# Nanobody substitutions against an archaeal thiamine-binding domain protein

Target, an archaeal thiamine-binding protein domain-containing protein: MIIGEISTAPLDKGVHLHEYVKVAVSAIKNTGVKYKTSAMSTTFEAKDLDELLRVVRDAHNAIINLGSQRVYTIVKIDDRRDVDATMETKLGGL

Starting binder, a nanobody (VHH): QVQLQESGGGLVQPGGSLRLSCAASGTITDDSLLGWYRQAPGKERELVASIFSEKLTKYAESVEGRFTISRDNVKNTLYLQMNSLKPEDTAMYYCRDILRNSWGQGTQVTVSS

The predicted pose of the binder on its target:
């Protein structure tokens, strides 16, 4: 699996962003990937880069579909080609 | 998978009201992002309104203050209350489960004397 991390929010909806985070997490959930939401971001497992980027697009677009005119999205990609990584193996020994 | 069917369209005079309903065959949940779209002849399909929760709705500028989107998860139904209708609101209206990219077949709304 490839490990992704996403943080996404509208820049035009003020300081109370919790509901927008909820819709982005619902978009991630709907893709069927294994995911975990933390205080600052959502981490997930994708089978390949195409699936990872689809998850990113769906979460980003969910905020646009609620009328945001400016969405800020940060993505991390950890693509280990030497092992079949998981969120659990990435956390190993911590 | 969700199957969607719209109803409540028809012919109405300017200034009139209609209520559109969209029945879902599957379960609508708190994780559903739902919307109404419309397409006038020769134009692209446009978002009219979307709803994730009572606190999180969006309206197109052209319908804000006149249209109200709502949902009933117990009845698996999405609604659009359309008030103060104008000839420019004439279009085929579609409901959509946005995250699943599922569309209804549409219901025609015609605003004319």
């Amino acid at each position: 699996m490839i490990i992704g991390e996403i943080s996404t929010a509208p820049l035009d909806k003020g300081v109370h962003l919790h509901e927008y985070v909820k819709v982005a997490v619902s978009a991630i959930k709907n893709t069927g990937v294994k995911y975990k939401t933390s205080a600052m971001s959502t981490t997930f497992e994708a089978k390949d880069l195409d699936e990872l980027l689809r998850v990113v697009r769906d979460a980003h677009n969910a905020i646009i579909n609620l009328g945001s005119q400016r969405v800020y999205t940060i993505v991390k990609i950890d693509d280990r080609r030497d092992v079949d990584a998981t969120m659990e193996t990435k956390l190993g020994g911590l | 998978q969700v199957q969607l069917q719209e109803s409540g369209g028809g012919l109405v005079q300017p200034g009139g009201s209609l209520r559109l309903s969209c029945a879902a065959s599957g379960t609508i949940t708190d994780d559903s992002l739902l919307g109404w779209y419309r397409q006038a002849p020769g134009k692209e399909r446009e978002l009219v309104a979307s709803i994730f929760s009572e606190k999180l709705t969006k309206y197109a500028e052209s319908v804000e203050g006149r249209f109200t989107i709502s949902r009933d998860n117990v009845k698996n139904t999405l609604y659009l209350q359309m008030n103060s209708l104008k000839p420019e609101d004439t279009a085929m209206y579609y409901c959509r489960d946005i995250l699943r990219n599922s569309w209804g077949q549409g219901t025609q709304v015609t605003v004319s004397s």

The site is mostly helical. Target Tyr20, Val23, Ala27, Ala62 and Leu66 offer nonpolar surface, alongside polar Glu19, Lys22, Ser26, Lys29, Asn30 and Asn65, and Gly67 in a loop. The binder approaches with CDR1 (Asp31, Leu33), CDR2 (Ser50, Phe52, Leu56, Lys58) and CDR3 (Ile98, Leu99). Numbering is sequential along each chain, not an antibody scheme.

All structures and outcomes here are computed, not measured. Each candidate is built from and compared with the incumbent, the best design so far.

## Leu33→Lys, Ser50→Leu, Phe52→Tyr

The Leu33→Lys, Ser50→Leu, Phe52→Tyr variant is predicted to bind far worse. It has no reliable pose, so only the old contacts offer clues. Lysine brings charge to where Leu33 meets nonpolar target Val23, Ala62 and Leu66, and leucine cannot replace Ser50's hydrogen bond to the target Asn65 backbone. The tyrosine's effect cannot be separated out.

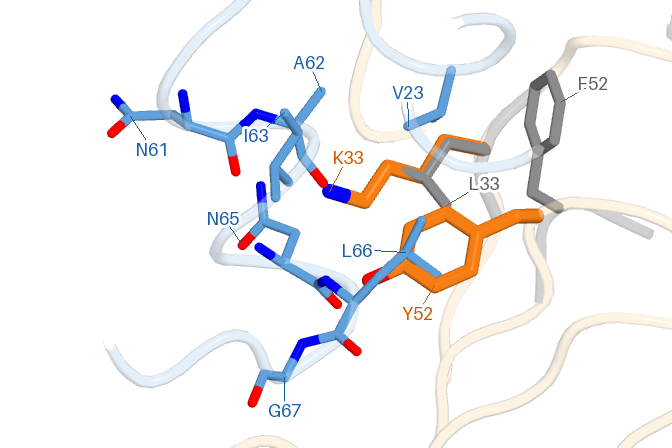
Phe52→Tyr and Leu33→Lys overlaid on the earlier pose, with old side chains gray, new ones orange, and target residues including Val23, Ala62 and Leu66 blue. In every panel, a dashed line is a polar contact in that particular model; a bond that most other predictions lack is treated as absent in the text.

## Ser53→Arg, Leu56→Gly, Ile98→Leu

Ser53→Arg with Leu56→Gly and Ile98→Leu is likely a large setback, and its placement is uncertain. Glycine removes the side chain covering target Glu19, Tyr20 and Leu66, plausibly the main cost. Ser53 only grazes target Glu19, and Ile98 rests on target Asn65.

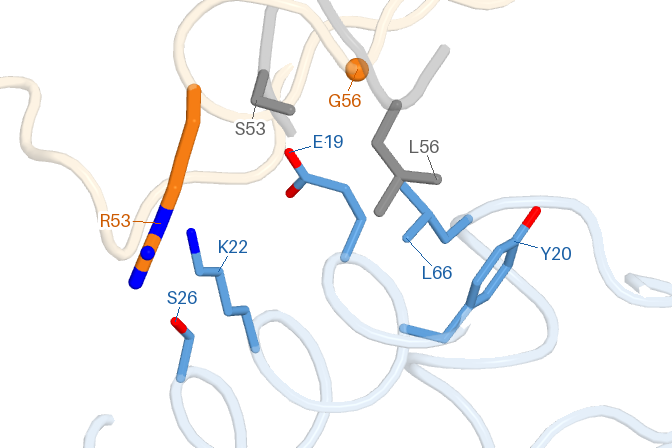
Leu56→Gly and Ser53→Arg near target Glu19, Tyr20 and Leu66.

## Ser53→Gly, Lys58→Tyr, Leu99→Arg

Introducing Ser53→Gly, Lys58→Tyr and Leu99→Arg sharply decreases predicted affinity, leaving no dependable pose. Leu99 lies against target Ser26, Ala27 and Asn30, which offer arginine no countercharge. Replacing Lys58, beside target Leu66 and Gly67, may also contribute.

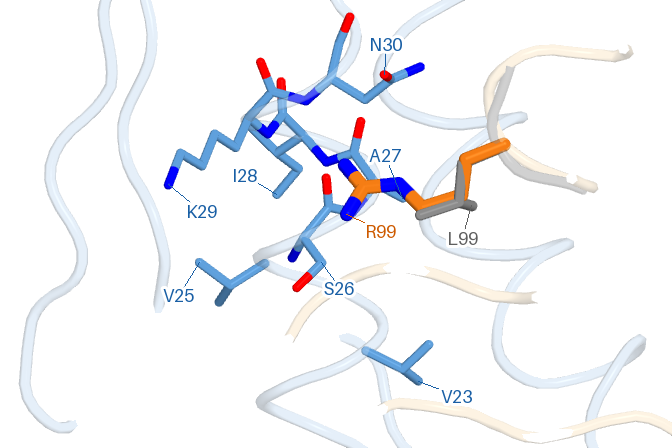
Leu99→Arg overlaid on the earlier pose, near target Ser26, Ala27 and Asn30.

## Leu99→Phe, Arg100→Lys

Leu99→Phe and Arg100→Lys, placed in the incumbent, shift predicted binding favorably. Phe99 gives up leucine's backbone hydrogen bond to target Asn30 but keeps its packing and also reaches target Ala62, so the ring may fill the space better. Lys100 hydrogen-bonds to target Asn30, which arginine only brushes, and so does the binder's Asp31 through a backbone bond. Neither substitution is tested alone, and both carry forward in the new incumbent.

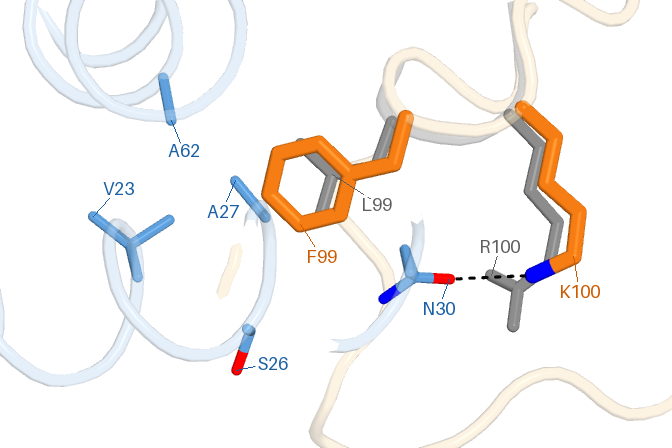
Leu99→Phe and Arg100→Lys near target Ala27, Asn30 and Ala62.

## Ser53→Gly, Ile98→Val, Phe99→Leu

Within the binder, Ser53→Gly, Ile98→Val and Phe99→Leu greatly decrease expected affinity. Val98 touches target Asn65, and Gly53 makes no lasting contact. Leu99 regains its backbone bond but loses target Ala62, while binder Asp31 loses packing and its bond to target Asn30. Binder Lys58 also comes near the like-charged target Lys13. The result is consistent with a preference for Phe99, without isolating it.

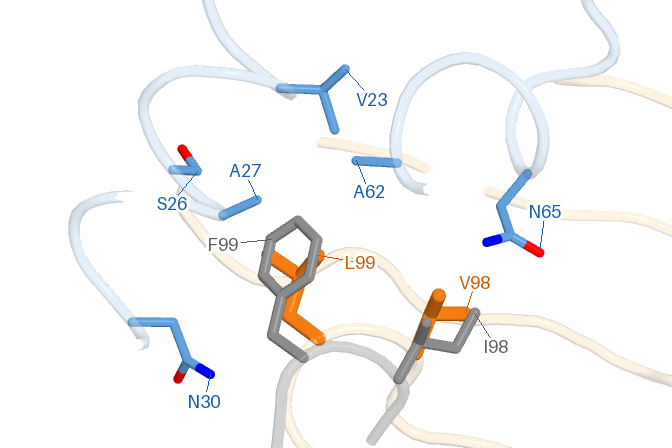
Phe99→Leu and Ile98→Val near target Ala27, Ala62 and Asn65.

## Phe52→Tyr, Lys58→His, Ile98→Phe

The Phe52→Tyr, Lys58→His, Ile98→Phe variant is predicted to bind far better. Tyr52 keeps the ring's packing on target Lys22, Val23, Ser26 and Leu66 and adds hydrogen bonds to Ser26 and the Lys22 backbone. Tyrosine seems suited to this boundary between nonpolar and polar surface.

His58 retains lysine's contacts with target Leu66 and Gly67. Phe98 packs against target Asn65, which isoleucine only skims in the incumbent, and the binder's framework Leu47 joins it there. All three substitutions enter the new incumbent and share the credit.

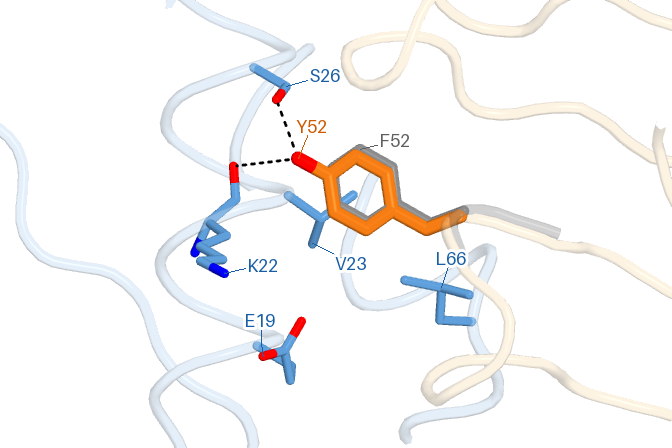
Phe52→Tyr near target Lys22, Val23, Ser26 and Leu66.

## Leu56→Phe, Phe99→Ser

Leu56→Phe with Phe99→Ser is likely a major setback. Phe56 loses target Tyr20, and little Ser99 keeps only target Asn30, giving up Ser26, Ala27 and Ala62. Binder Leu33 also loses target Leu66, and Tyr52 its bond to target Lys22. Thinner packing at both ends of the site probably explains the drop.

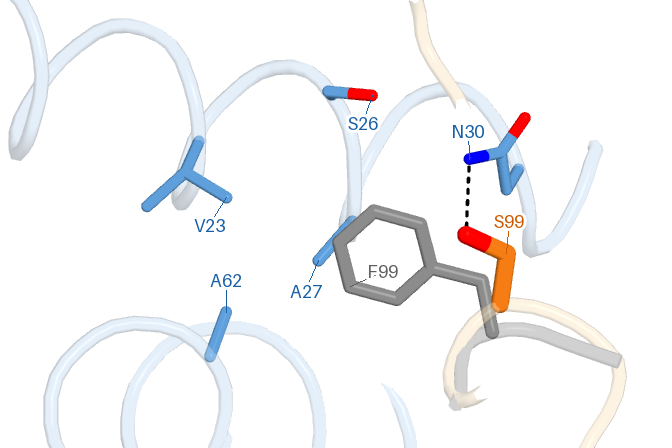
Phe99→Ser near target Ser26, Ala27, Asn30 and Ala62.

## Ser50→Asp, Leu56→Ser, Phe99→Arg

Introducing Ser50→Asp, Leu56→Ser and Phe99→Arg greatly lowers predicted affinity, and no trustworthy pose emerges. Two nonpolar packing residues become polar or charged. Aspartate, normally unable to donate a hydrogen bond, may also be a poor substitute for serine beside the target Asn65 backbone.

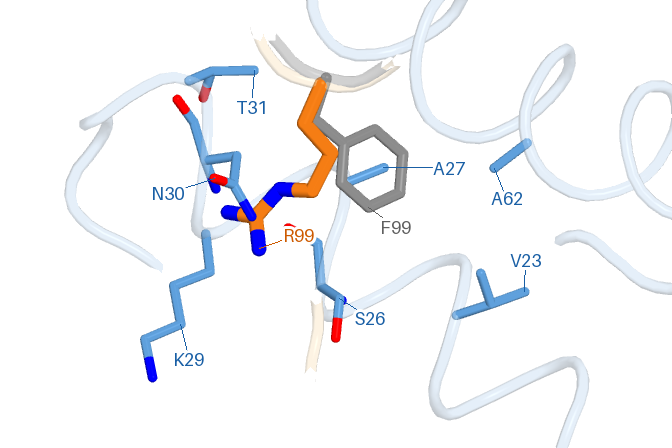
Phe99→Arg overlaid on the earlier pose, near target Ala27, Asn30 and Ala62.

## Tyr52→Phe, His58→Lys, Lys100→Arg

Tyr52→Phe, His58→Lys and Lys100→Arg, placed in the incumbent, shift computed binding unfavorably. Phe52 packs as before but lacks the hydrogen bonds to target Lys22 and Ser26. Position 58 keeps its partners, neither residue at 100 holds a stable contact, and binder Leu47 leaves target Asn65. The missing hydroxyl is the most visible explanation, though not an isolated one.

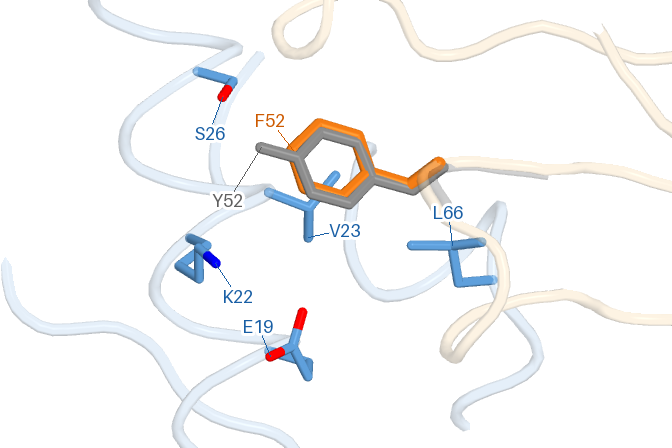
Tyr52→Phe near target Lys22, Val23 and Ser26.

## Asp31→Leu, Ser50→Asp, Phe99→Trp

Within the binder, Asp31→Leu, Ser50→Asp and Phe99→Trp sharply reduce expected affinity, with the pose unresolved. Leucine cannot reproduce Asp31's salt bridge to target Lys29 or its hydrogen bond to target Ser26. Asp50 again puts charge by the target backbone, and tryptophan may be too bulky for Phe99's place.

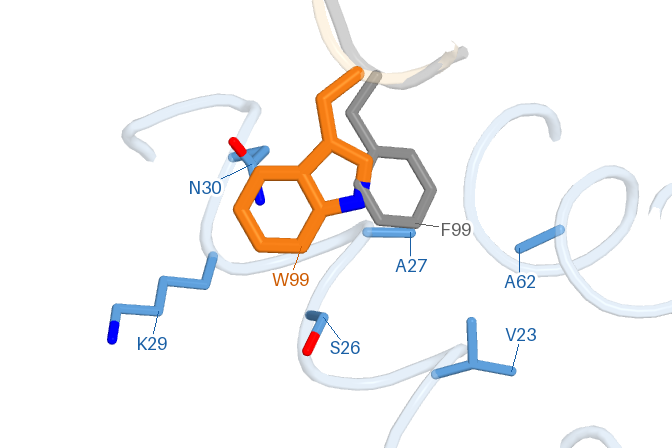
Phe99→Trp overlaid on the earlier pose, near target Ser26, Ala27 and Ala62.

## Leu33→Trp, Tyr52→Ile, Phe98→Tyr

The Leu33→Trp, Tyr52→Ile, Phe98→Tyr variant probably binds far worse, and the prediction cannot place it with confidence. Tryptophan may crowd target Val23, Ala62 and Leu66, while isoleucine has neither Tyr52's ring nor its hydroxyl. The effect of Tyr98 near target Asn65 is unknown.

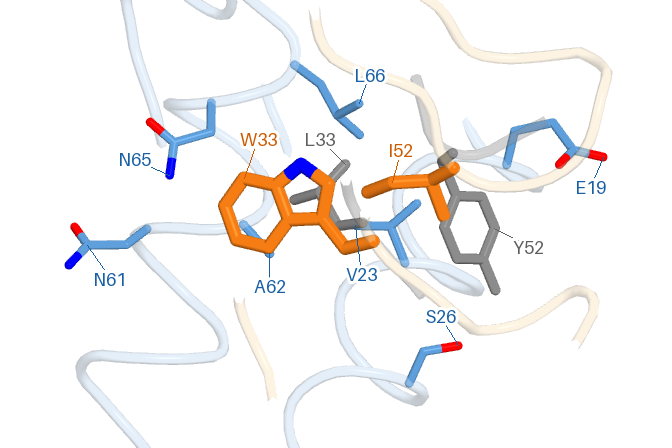
Tyr52→Ile and Leu33→Trp near target Val23, Ser26, Ala62 and Leu66.

## Asp30→Tyr, Leu56→Tyr

Asp30→Tyr with Leu56→Tyr is likely a setback. Binder position 30 goes from grazing target Ser26 to no persistent contact. Tyr56, like Phe56, keeps target Glu19 and Leu66 but loses Tyr20, and binder Leu33 again loses target Leu66. Binder Asp31's bond to target Ser26 and Leu47's packing also go. A ring at 56 may unsettle the surrounding fit.

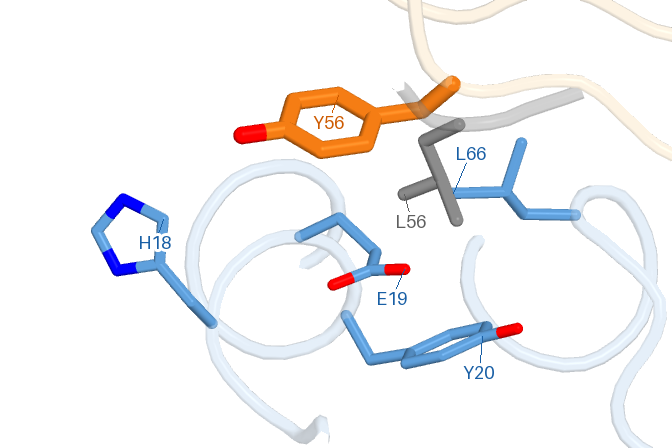
Leu56→Tyr near target Glu19, Tyr20 and Leu66.

## Leu56→His, Phe98→Tyr, Phe99→Tyr

Introducing Leu56→His, Phe98→Tyr and Phe99→Tyr greatly decreases modelled affinity and leaves the pose in doubt. Each adds polarity to a packing residue. A hydroxyl at 99 might lack a partner near target Ala27 and Ala62, but no dependable contacts confirm this.

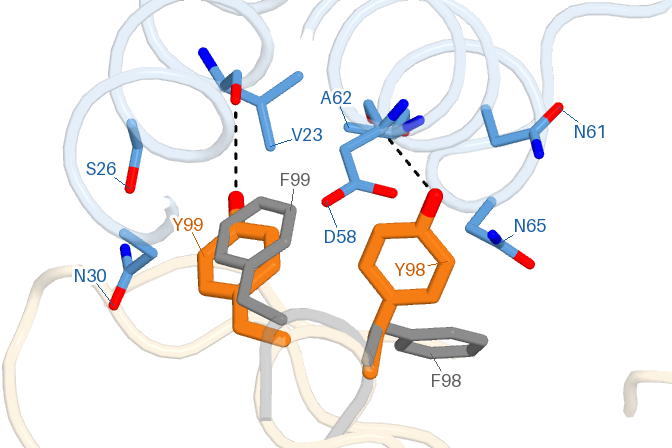
Phe99→Tyr and Phe98→Tyr near target Asn30, Ala62 and Asn65.

## Tyr52→Val, Leu56→Arg, Phe99→Trp

Tyr52→Val, Leu56→Arg and Phe99→Trp, placed in the incumbent, shift predicted binding very unfavorably, with no settled pose. Valine lacks Tyr52's reach and hydrogen bonding. Arg56 could in principle pair with target Glu19, but it also brings charge toward Tyr20 and Leu66. Trp99 again appears only alongside other disruptive changes.

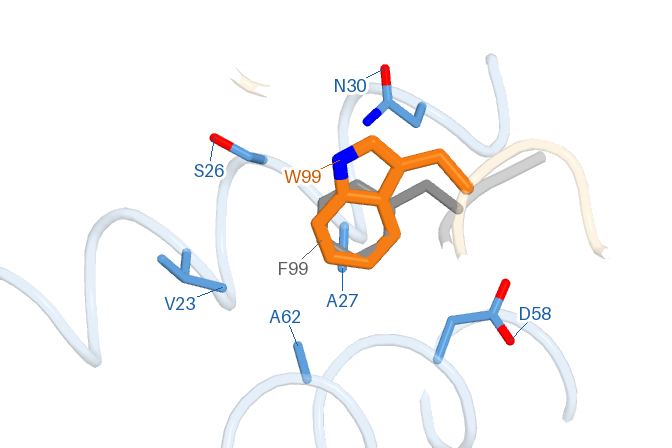
Phe99→Trp near target Val23, Ala27 and Ala62.

## Asp30→Glu, Ser50→Tyr

Within the binder, Asp30→Glu and Ser50→Tyr greatly decrease predicted affinity. Glu30 makes no lasting contact. Tyr50 trades serine's bond to the target Asn65 backbone for packing and a backbone bond on target Leu66. Binder Ser53 and Lys55 gain target Glu19, and Phe99 gains target Val23, but Leu33 loses target Val23 and Ala62, and Leu47 loses target Asn65. The larger residue may shift the binder, and the new contacts apparently do not repay the lost central packing.

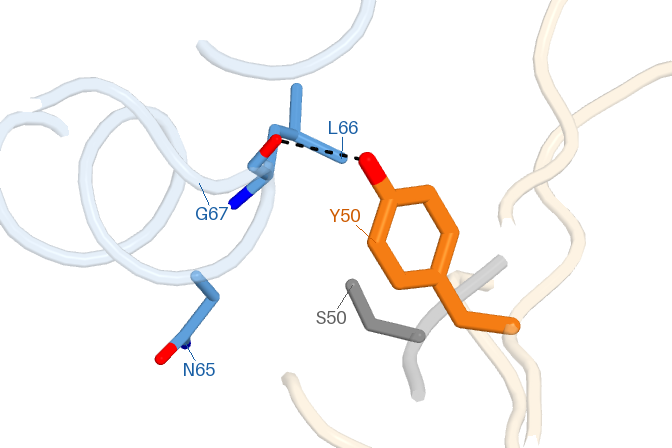
Ser50→Tyr near target Asn65, Leu66 and Gly67.

## Leu33→Arg, Leu56→Phe, Phe99→Ile

The Leu33→Arg, Leu56→Phe, Phe99→Ile variant probably binds far worse and has no credible pose. Like lysine, Arg33 brings charge to the target's nonpolar center. Phe56 repeats a change associated with losing target Tyr20, and Ile99 may be too short to reach target Ala62.

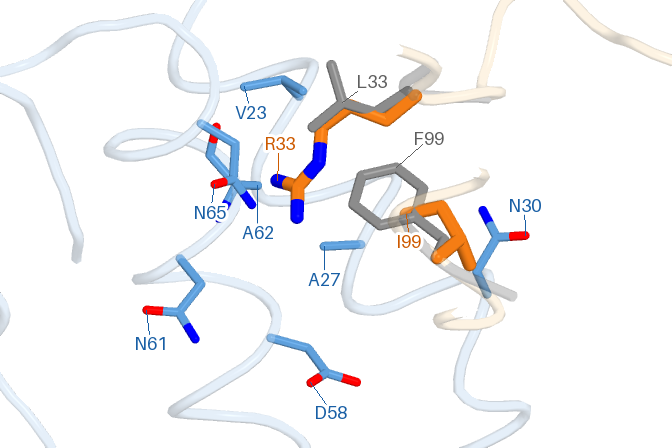
Leu33→Arg and Phe99→Ile overlaid on the earlier pose, near target Val23, Ala27 and Ala62.

## Tyr52→Phe, Leu56→Ile, Phe98→Pro

Tyr52→Phe with Leu56→Ile and Phe98→Pro is likely a large setback. Phe52 again forfeits the hydrogen bonds, and even Ile56, leucine's isomer, loses target Tyr20, suggesting that shape matters there. Pro98 still touches target Asn65. It may constrain CDR3, although the contacts do not show this.

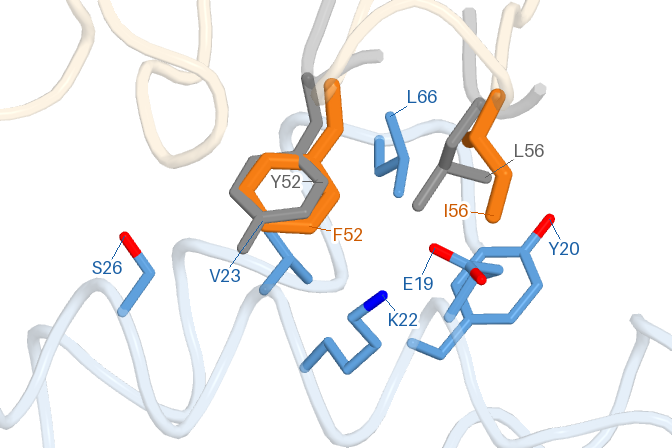
Tyr52→Phe and Leu56→Ile near target Tyr20, Lys22, Ser26 and Leu66.

## The final design

The best design carries Phe52→Tyr, Lys58→His, Ile98→Phe, Leu99→Phe and Arg100→Lys. It is predicted to bind far better than the start, with a confidently modelled interface.

Final sequence: QVQLQESGGGLVQPGGSLRLSCAASGTITDDSLLGWYRQAPGKERELVASIYSEKLTHYAESVEGRFTISRDNVKNTLYLQMNSLKPEDTAMYYCRDFFKNSWGQGTQVTVSS

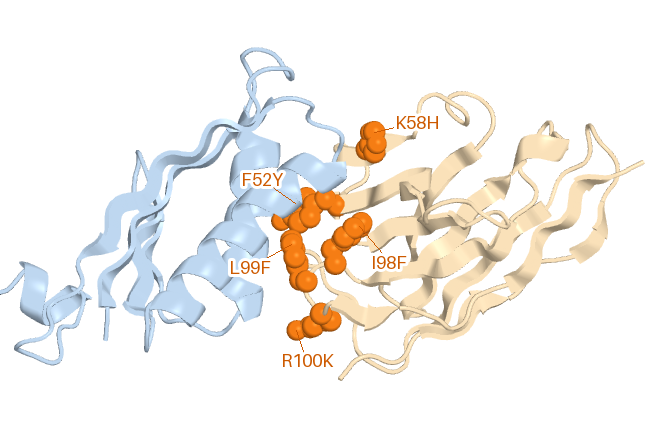
The final complex, with the target pale blue, the binder pale orange and side chains that differ from the start as orange spheres.

## What the target wants

The predictions favor close nonpolar packing with polar contacts around it. On the binder, Leu33 covers target Val23, Ala62 and Leu66, Leu56 reaches target Tyr20, and Phe99 spans target Ala27 and Ala62. Tyr52 combines ring packing with hydrogen bonds to target Lys22 and Ser26. Acidic Asp31 pairs with target Lys29, and small, polar Ser50 bonds to the target Asn65 backbone. Phe98 and Leu47 pack on target Asn65, and His58 on target Leu66 and Gly67, though their separate contributions are unclear. Lys100 holds no stable contact in the final model.

The predictions disfavor candidates with charge at binder positions 33, 50, 56 or 99, bulk at 33 or 50, an aliphatic residue at 52, or any tested replacement for Leu56 or Phe99. Every candidate combines substitutions, so these preferences remain inferences.